The target is an N-acetylmuramoyl-L-alanine amidase from Ligilactobacillus.

Target sequence: MLYGQQKIDGHWYYFDPVTGAMQTGFVYIADQNKTVYYGSNGQMLYGQQKIDGHWYYFDTFNGAMQTGFVYIADQDKTVYYSNNGQMLYGWQRINNHTYYFDTFNGAMTTGERYINGHWYLFDEQGIMQRGFQTVMENGKAKTVYYNQDGWMLYGWQTIDGKKYYFNTFNGALKN

Starting minibinder sequence: MSPKERKALIKMLHKEFVEILVDTYDVSEKEAKKQFKEQLPKIEKVIDEGPDLQSIREKFSDDFKFFLKKFQKEKAKQ

Here is the predicted structure of the unmutated complex.
Amino acid sequence: MLYGQQKIDGHWYYFDPVTGAMQTGFVYIADQNKTVYYGSNGQMLYGQQKIDGHWYYFDTFNGAMQTGFVYIADQDKTVYYSNNGQMLYGWQRINNHTYYFDTFNGAMTTGERYINGHWYLFDEQGIMQRGFQTVMENGKAKTVYYNQDGWMLYGWQTIDGKKYYFNTFNGALKN
Amino acid sequence: MSPKERKALIKMLHKEFVEILVDTYDVSEKEAKKQFKEQLPKIEKVIDEGPDLQSIREKFSDDFKFFLKKFQKEKAKQ
């Protein structure tokens, strides 16, 4: 009878420490403080896995289920896994910052993005920006304004008691 | 929107559109005016179908980004 973690012919398995029963699915390995996943054949899975309609990421070396921000190099994207390991999509509040993950592939948004009728700006860490911002358009700097909801504003605006005009087509502040 | 207000809005949009193309994209004034003329039917549709001025302005900004993408792509082929 085999018990616990066992490597057989290059593949990791898990046998119940009391009964020796081969385990499948999610298993918490307490002495390594990690959650892993065993496929239906008992073999540990690695990398990106779709389980019951949800995307997970298991460390490619030790199989540990990842949470939080993960860069997926072969797809050149950053994604976010919830505390239960599931990839998140859309608008997210994380550590008092606002992010947008592509609703199709979970990719973290950086730079300028049009979402539901509004232009937003996200920095290189994916954080939604507010207030006056200097951005580049065709190699030339312009000043634009994002309100508290992250929306680029246009036309006449009163900001902190002062009036500004932003070009209708590109939001550029007009002196 | 009255006919007078509509005409004034189109005149302002023409000026703002041309200014961006000339000043930011280094397009000749003649070509920038030509491009506005070609876009005018779409611009008029947005004015006539928009529920309020803010919605109209947001649509113009979105449509303009699409226009720029196509315009720059076609210019690069020449």

All structures and effects on binding described here are computed predictions, not laboratory measurements.

With Asp26Trp, in the binder's loop after helix 1, affinity is predicted to decrease. Asp26 forms a salt bridge with target Lys140, which a neutral tryptophan cannot do. The mutant cannot be placed reliably on the target, however, so the cause is uncertain. The starting design remains the baseline, the best design so far.

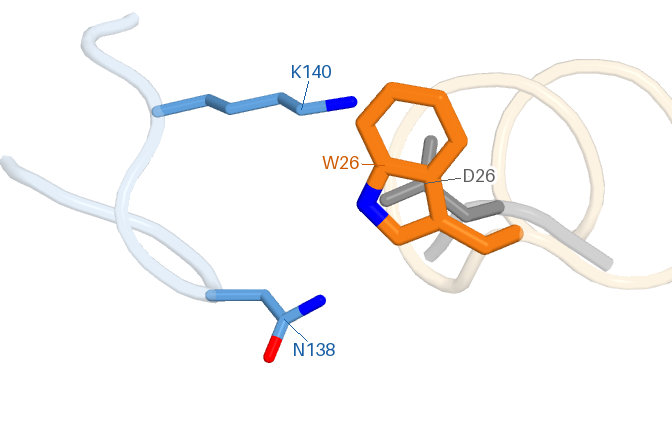
Asp26Trp overlaid on the baseline pose near target Asn138 and Lys140, with the old side chain gray, the new one orange and target residues blue. The close-ups each come from a single predicted structure, whose polar contacts are dashed; the description keeps to bonds found in a majority of the models.

Following Asp23Gln in helix 1 and Phe60His in helix 3, the modelled complex is less stable. In the baseline, the Asp23 backbone hydrogen-bonds to target Lys140, and Phe60 rests against target Thr168 and Phe169. A polar histidine may suit that patch poorly, but without a trustworthy pose or single mutants, neither change can be blamed.

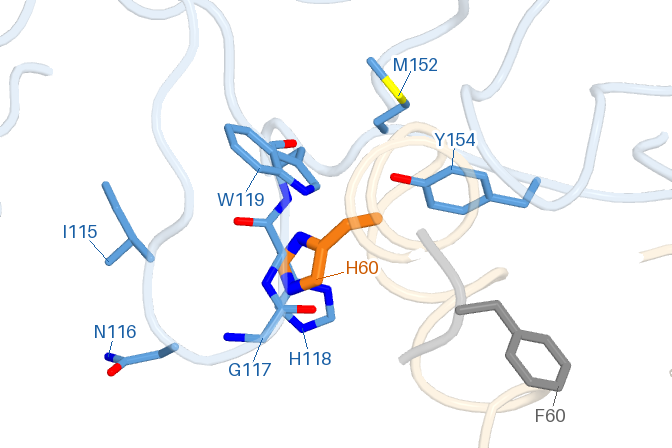
Phe60His overlaid on the baseline pose, with target His118, Trp119 and Tyr154.

For Glu16Asp in helix 1 with Arg57Phe in helix 3, the predicted verdict is strongly beneficial. The shorter Asp16 keeps the hydrogen bonds to target Tyr165 and Thr168, adding a backbone hydrogen bond to target Asn167 and, in this model, a salt bridge to target Lys174. Phe57 gives up arginine's hydrogen bonds but still lies against target Tyr154 and Thr168. A snugger polar fit, a ring beside a ring, or both may explain the gain. Both mutations enter the baseline.

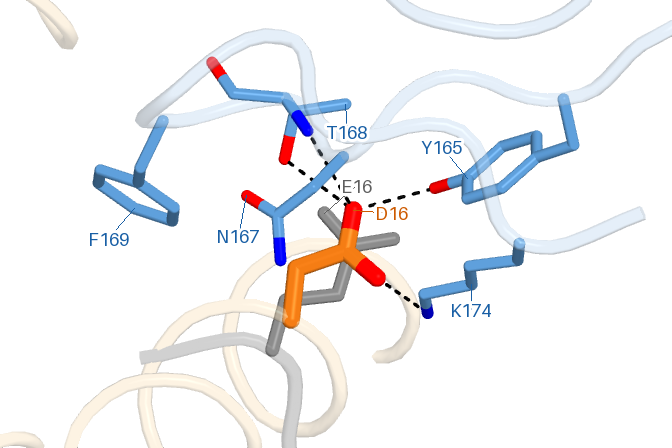
Glu16Asp among target Tyr165, Asn167, Thr168 and Lys174.

Carrying Glu58Ser in helix 3, the binder is expected to bind more strongly than the baseline. Glutamate touches target Gly117, His118 and Tyr154, whereas serine hydrogen-bonds to the target backbone at Gly117 and Trp119. A small side chain plausibly lets the helix settle closer. Ser58 is kept.

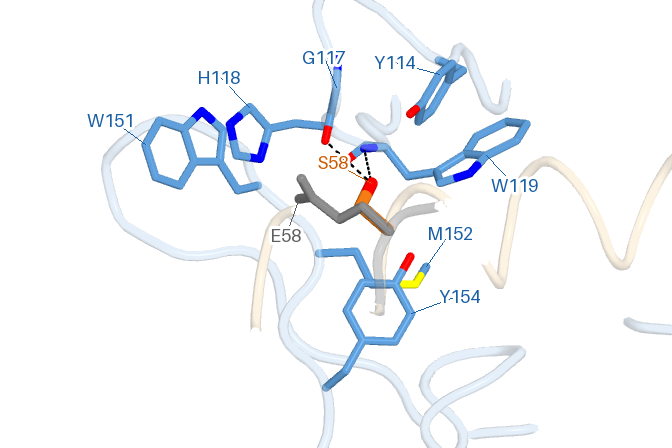
Glu58Ser beside target Gly117, His118, Trp119 and Tyr154.

Once Phe57Trp and Lys65Ala are made in helix 3, the predicted interaction is undermined. Trp57 touches the same target residues as phenylalanine, so its bulk buys no new partner. Ala65 still meets target Trp119 but loses the salt bridge to target Glu112. Either change could be responsible, and both are dropped.

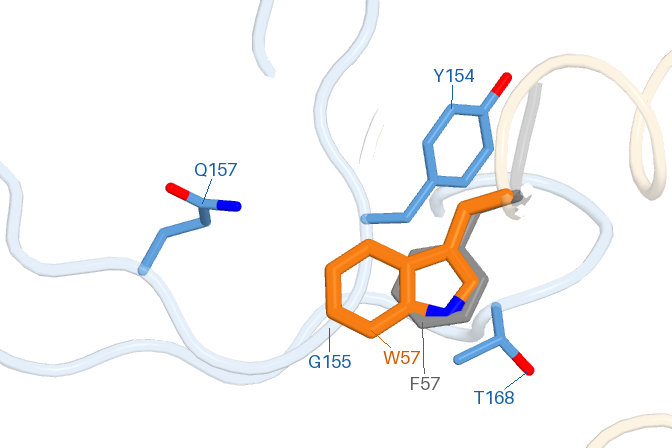
Phe57Trp near target Tyr154, Gly155, Gln157 and Thr168.

With Phe17Trp and Glu19Gln in helix 1, affinity is expected to stay put. Either ring at binder position 17 leans on target Phe169, and Gln19 stays against target Lys174 without the former salt bridge. That charge pair appears dispensable here. A tie leaves the baseline unchanged.

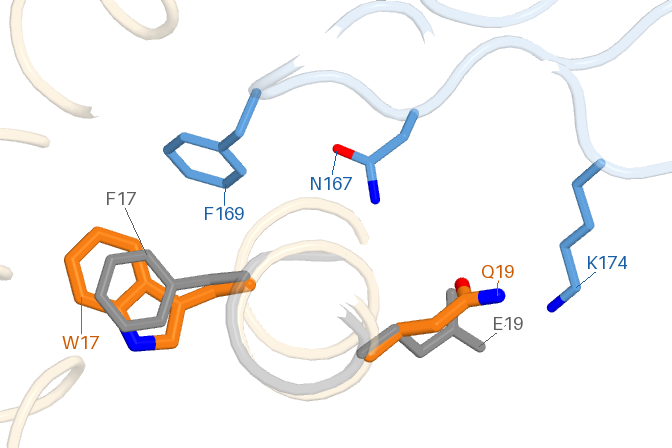
Phe17Trp and Glu19Gln with target Asn167, Phe169 and Lys174.

Following Met12Gln and Thr24Ser in helix 1, the computed complex is about equally stable. Gln12 keeps methionine's contact with target Tyr165 and adds a hydrogen bond. Ser24, lacking threonine's methyl, loses touch with target Glu137 but retains its backbone bond to target Asn138. Binder Asp26 also loses its salt bridge, at no evident net cost. Neither mutation is kept.

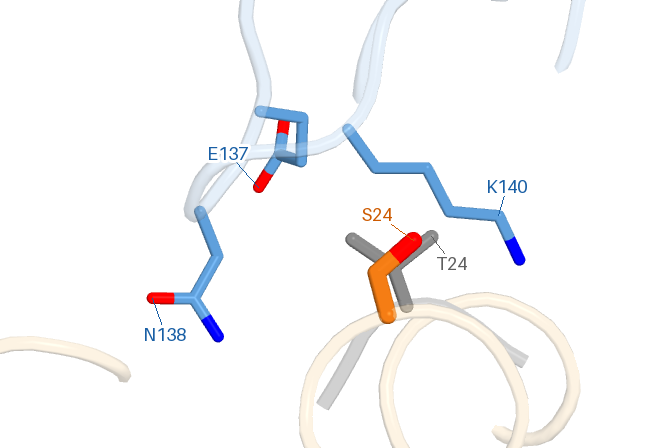
Thr24Ser near target Glu137, Asn138 and Lys140.

For Lys65His, the predicted effect is inconsequential, and the baseline stands. Histidine preserves the contact with target Trp119 while giving up the salt bridge to target Glu112. Losing that bridge alone therefore probably does not explain the earlier setback with Phe57Trp and Lys65Ala.

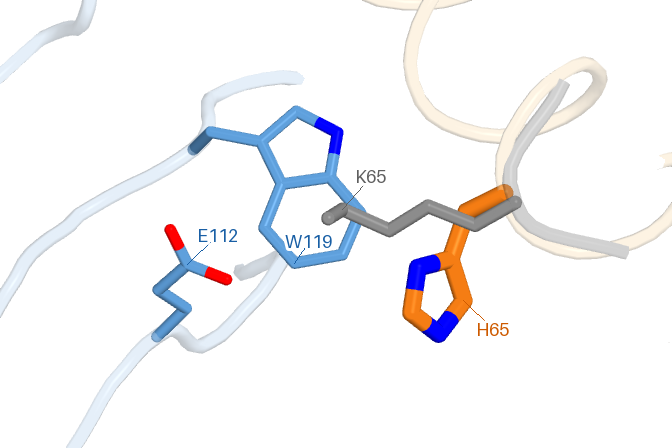
Lys65His with target Glu112 and Trp119.

Carrying Tyr25Arg at the end of helix 1 and Ser61Asn in helix 3, the binder roughly matches the baseline in predicted affinity. Arg25 stays against target Asn138 but loses tyrosine's hydrogen bond and packing with target Glu137. Asn61 keeps a hydrogen bond to target Tyr154 and reaches target Trp119. A loss and a gain may cancel, or both may be minor. Neither is retained.

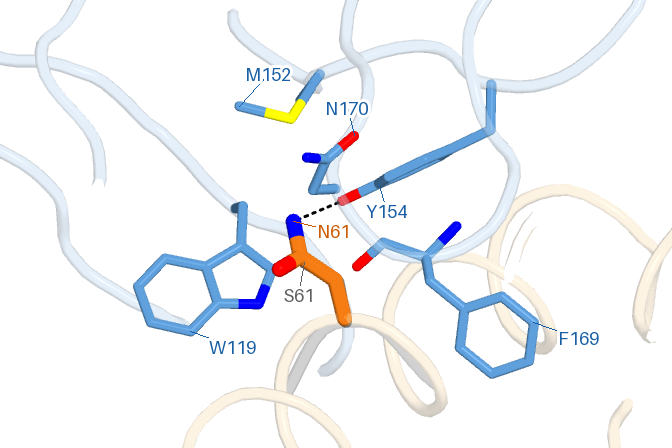
Ser61Asn among target Trp119, Tyr154 and Phe169.

Once Lys15Phe in helix 1 and Ser58Ile are made, the modelled interaction is severely undermined. Phe15 replaces a like-charge pairing with packing against target Lys174, which looks harmless. Ile58 touches target Tyr114 and Gly117 but loses serine's hydrogen bonds. A branched hydrophobic group crowding the target backbone is the likelier culprit, though it is not tested alone. The pair is discarded.

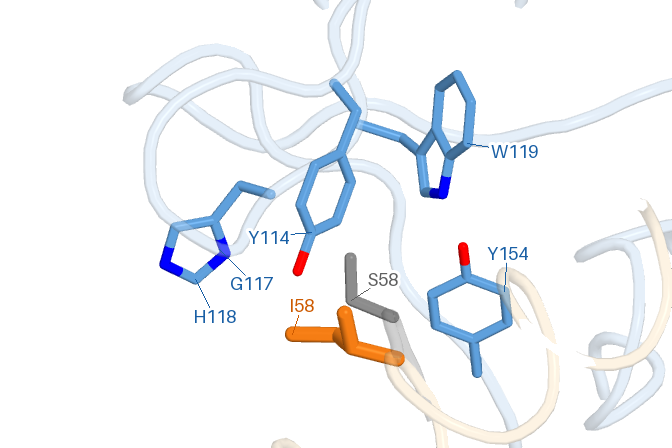
Ser58Ile beside target Tyr114, Gly117 and Trp119.

With Tyr25Arg and Asp26Tyr, affinity is predicted to fall sharply, so the baseline holds. Arg25 again lets go of target Glu137, Tyr26 finds no lasting partner, and target Lys140 loses both its salt bridge and its bond to the binder's Asp23 backbone. Since Arg25 is tolerated alongside Asn61, suspicion falls on position 26. Other mutants lose the bridge harmlessly, so aspartate may also help shape the binder's loop.

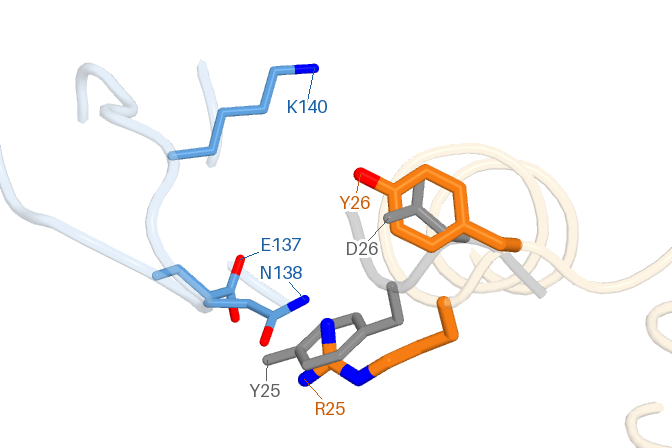
Tyr25Arg and Asp26Tyr with target Glu137, Asn138 and Lys140.

Following Leu13Phe and Ile20Gln in helix 1, the predicted complex is less stable. Phe13 keeps leucine's contacts with target Thr168 and Phe169. Gln20 gains a hydrogen bond to target Glu137 but abandons isoleucine's packing against target Asn167 and Phe169. The new bond may not repay the lost nonpolar cover, although bulk at position 13 could also matter. Both are dropped.

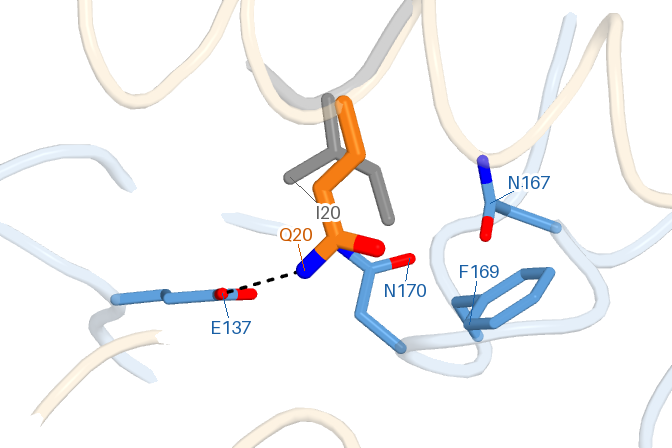
Ile20Gln among target Glu137, Asn167, Phe169 and Asn170.

For Asp16Thr with Phe17Tyr, the computed verdict is strongly detrimental. Thr16 retains only a hydrogen bond to target Thr168, losing aspartate's hold on target Tyr165 and Asn167. Tyr17 still meets target Phe169. The thinned network is a plausible cause, but burying tyrosine's hydroxyl could also be costly. The baseline is unchanged.

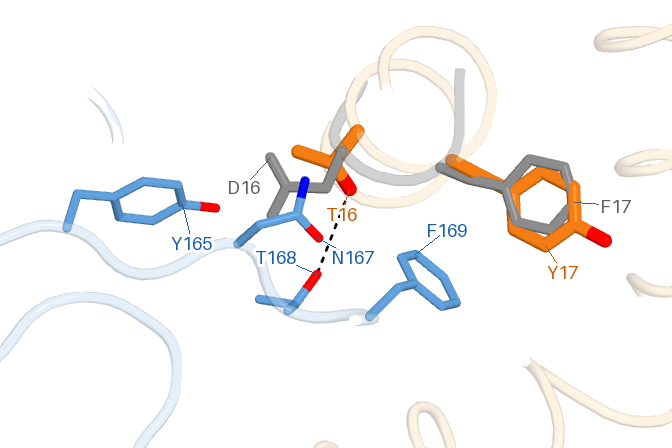
Asp16Thr and Phe17Tyr with target Tyr165, Asn167, Thr168 and Phe169.

Carrying Phe60Leu and Asp62His in helix 3, the binder forms a stronger predicted interaction than the baseline. Leu60 still touches target Phe169, and His62, like aspartate, lies against target Tyr114 and Trp119. Unchanged partners explain little, though a largely neutral ring may suit those aromatics better than a carboxylate, and leucine may fit more easily. Both mutations join the baseline.

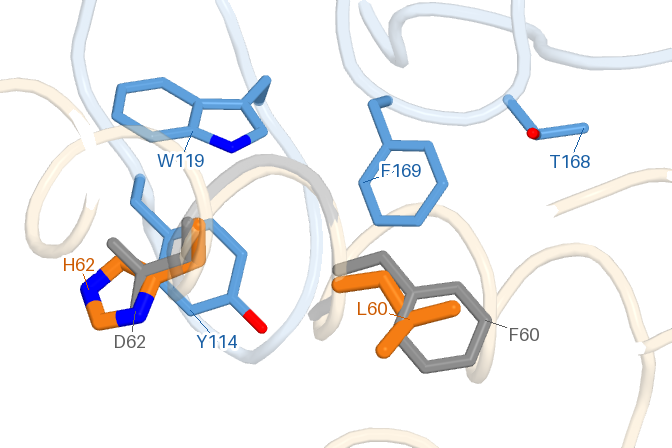
Phe60Leu and Asp62His with target Tyr114, Trp119, Thr168 and Phe169.

Once Ile20Leu is made, the modelled interaction is essentially preserved. Leucine loses contact with target Asn167 but still covers target Phe169 and Asn170, suggesting that hydrophobic character matters more here than branching. Ile20 stays.

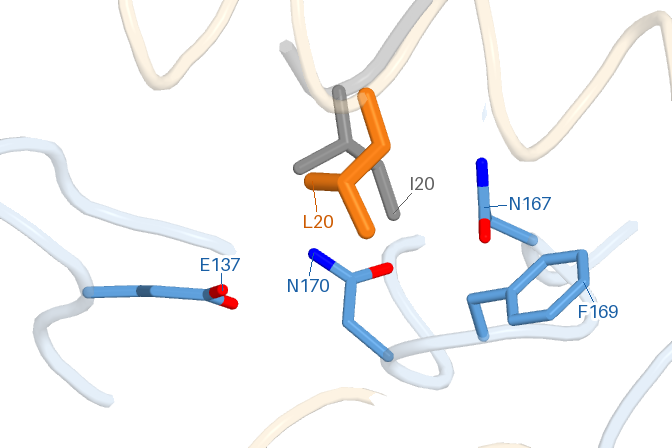
Ile20Leu near target Asn167, Phe169 and Asn170.

With Asp16Ser and Ser61Trp, predicted affinity stays about level. Ser16 keeps hydrogen bonds to target Asn167 and Thr168 but loses target Tyr165. Trp61 trades serine's hydrogen bonds for broad packing across target Trp119, Glu137, Tyr154, Phe169 and Asn170, which may offset a loss at position 16. Neither is adopted.

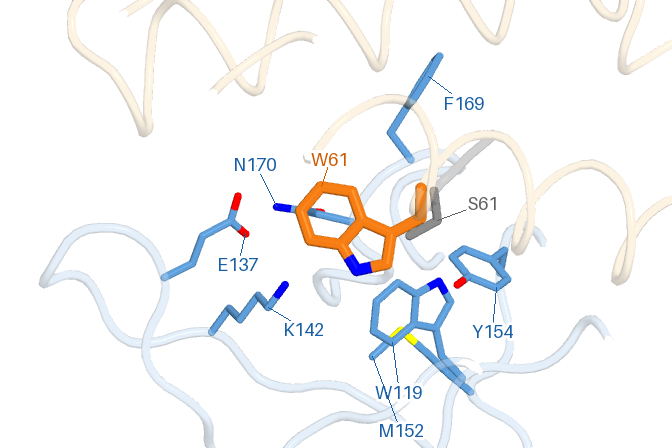
Ser61Trp among target Trp119, Glu137, Tyr154, Phe169 and Asn170.

The best design overall carries Glu16Asp, Arg57Phe, Glu58Ser, Phe60Leu and Asp62His. Its interface is modelled with confidence, and it is predicted to bind far better than the starting design.

Final sequence: MSPKERKALIKMLHKDFVEILVDTYDVSEKEAKKQFKEQLPKIEKVIDEGPDLQSIFSKLSHDFKFFLKKFQKEKAKQ

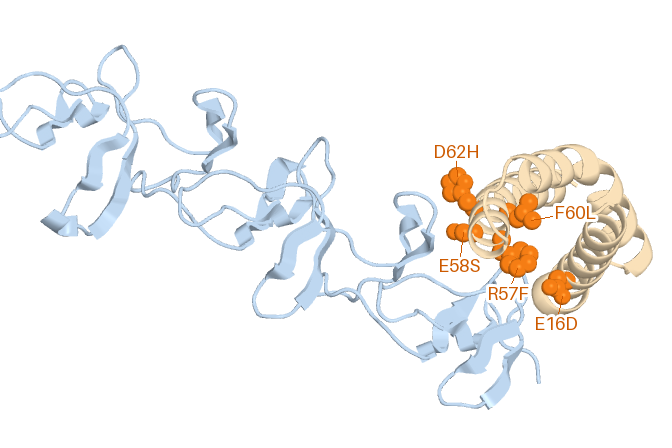
The final complex, with the target pale blue, the binder pale orange and side chains that differ from the start as orange spheres.

The predictions favor a binder that surrounds target Phe169 with hydrophobic side chains, here at positions 13, 17, 20, 43, 60 and 64. Beside this cluster, they favor a short hydrogen-bonding residue at binder position 16, with aspartate engaging target Tyr165, Asn167 and Thr168. Along helix 3, the preferred set is Phe57 against target Tyr154, a small polar Ser58 against the target backbone, Leu60 in the cluster, and His62 against target Tyr114 and Trp119. Only the serine's benefit is isolated; the other gains come in pairs.

Binder positions 19, 61 and 65 appear more permissive in the combinations tried. The predictions argue against aromatics in place of Asp26 and, with the caution that paired mutations require, against polar residues at 20 or 60 and beta-branched residues at 16 or 58.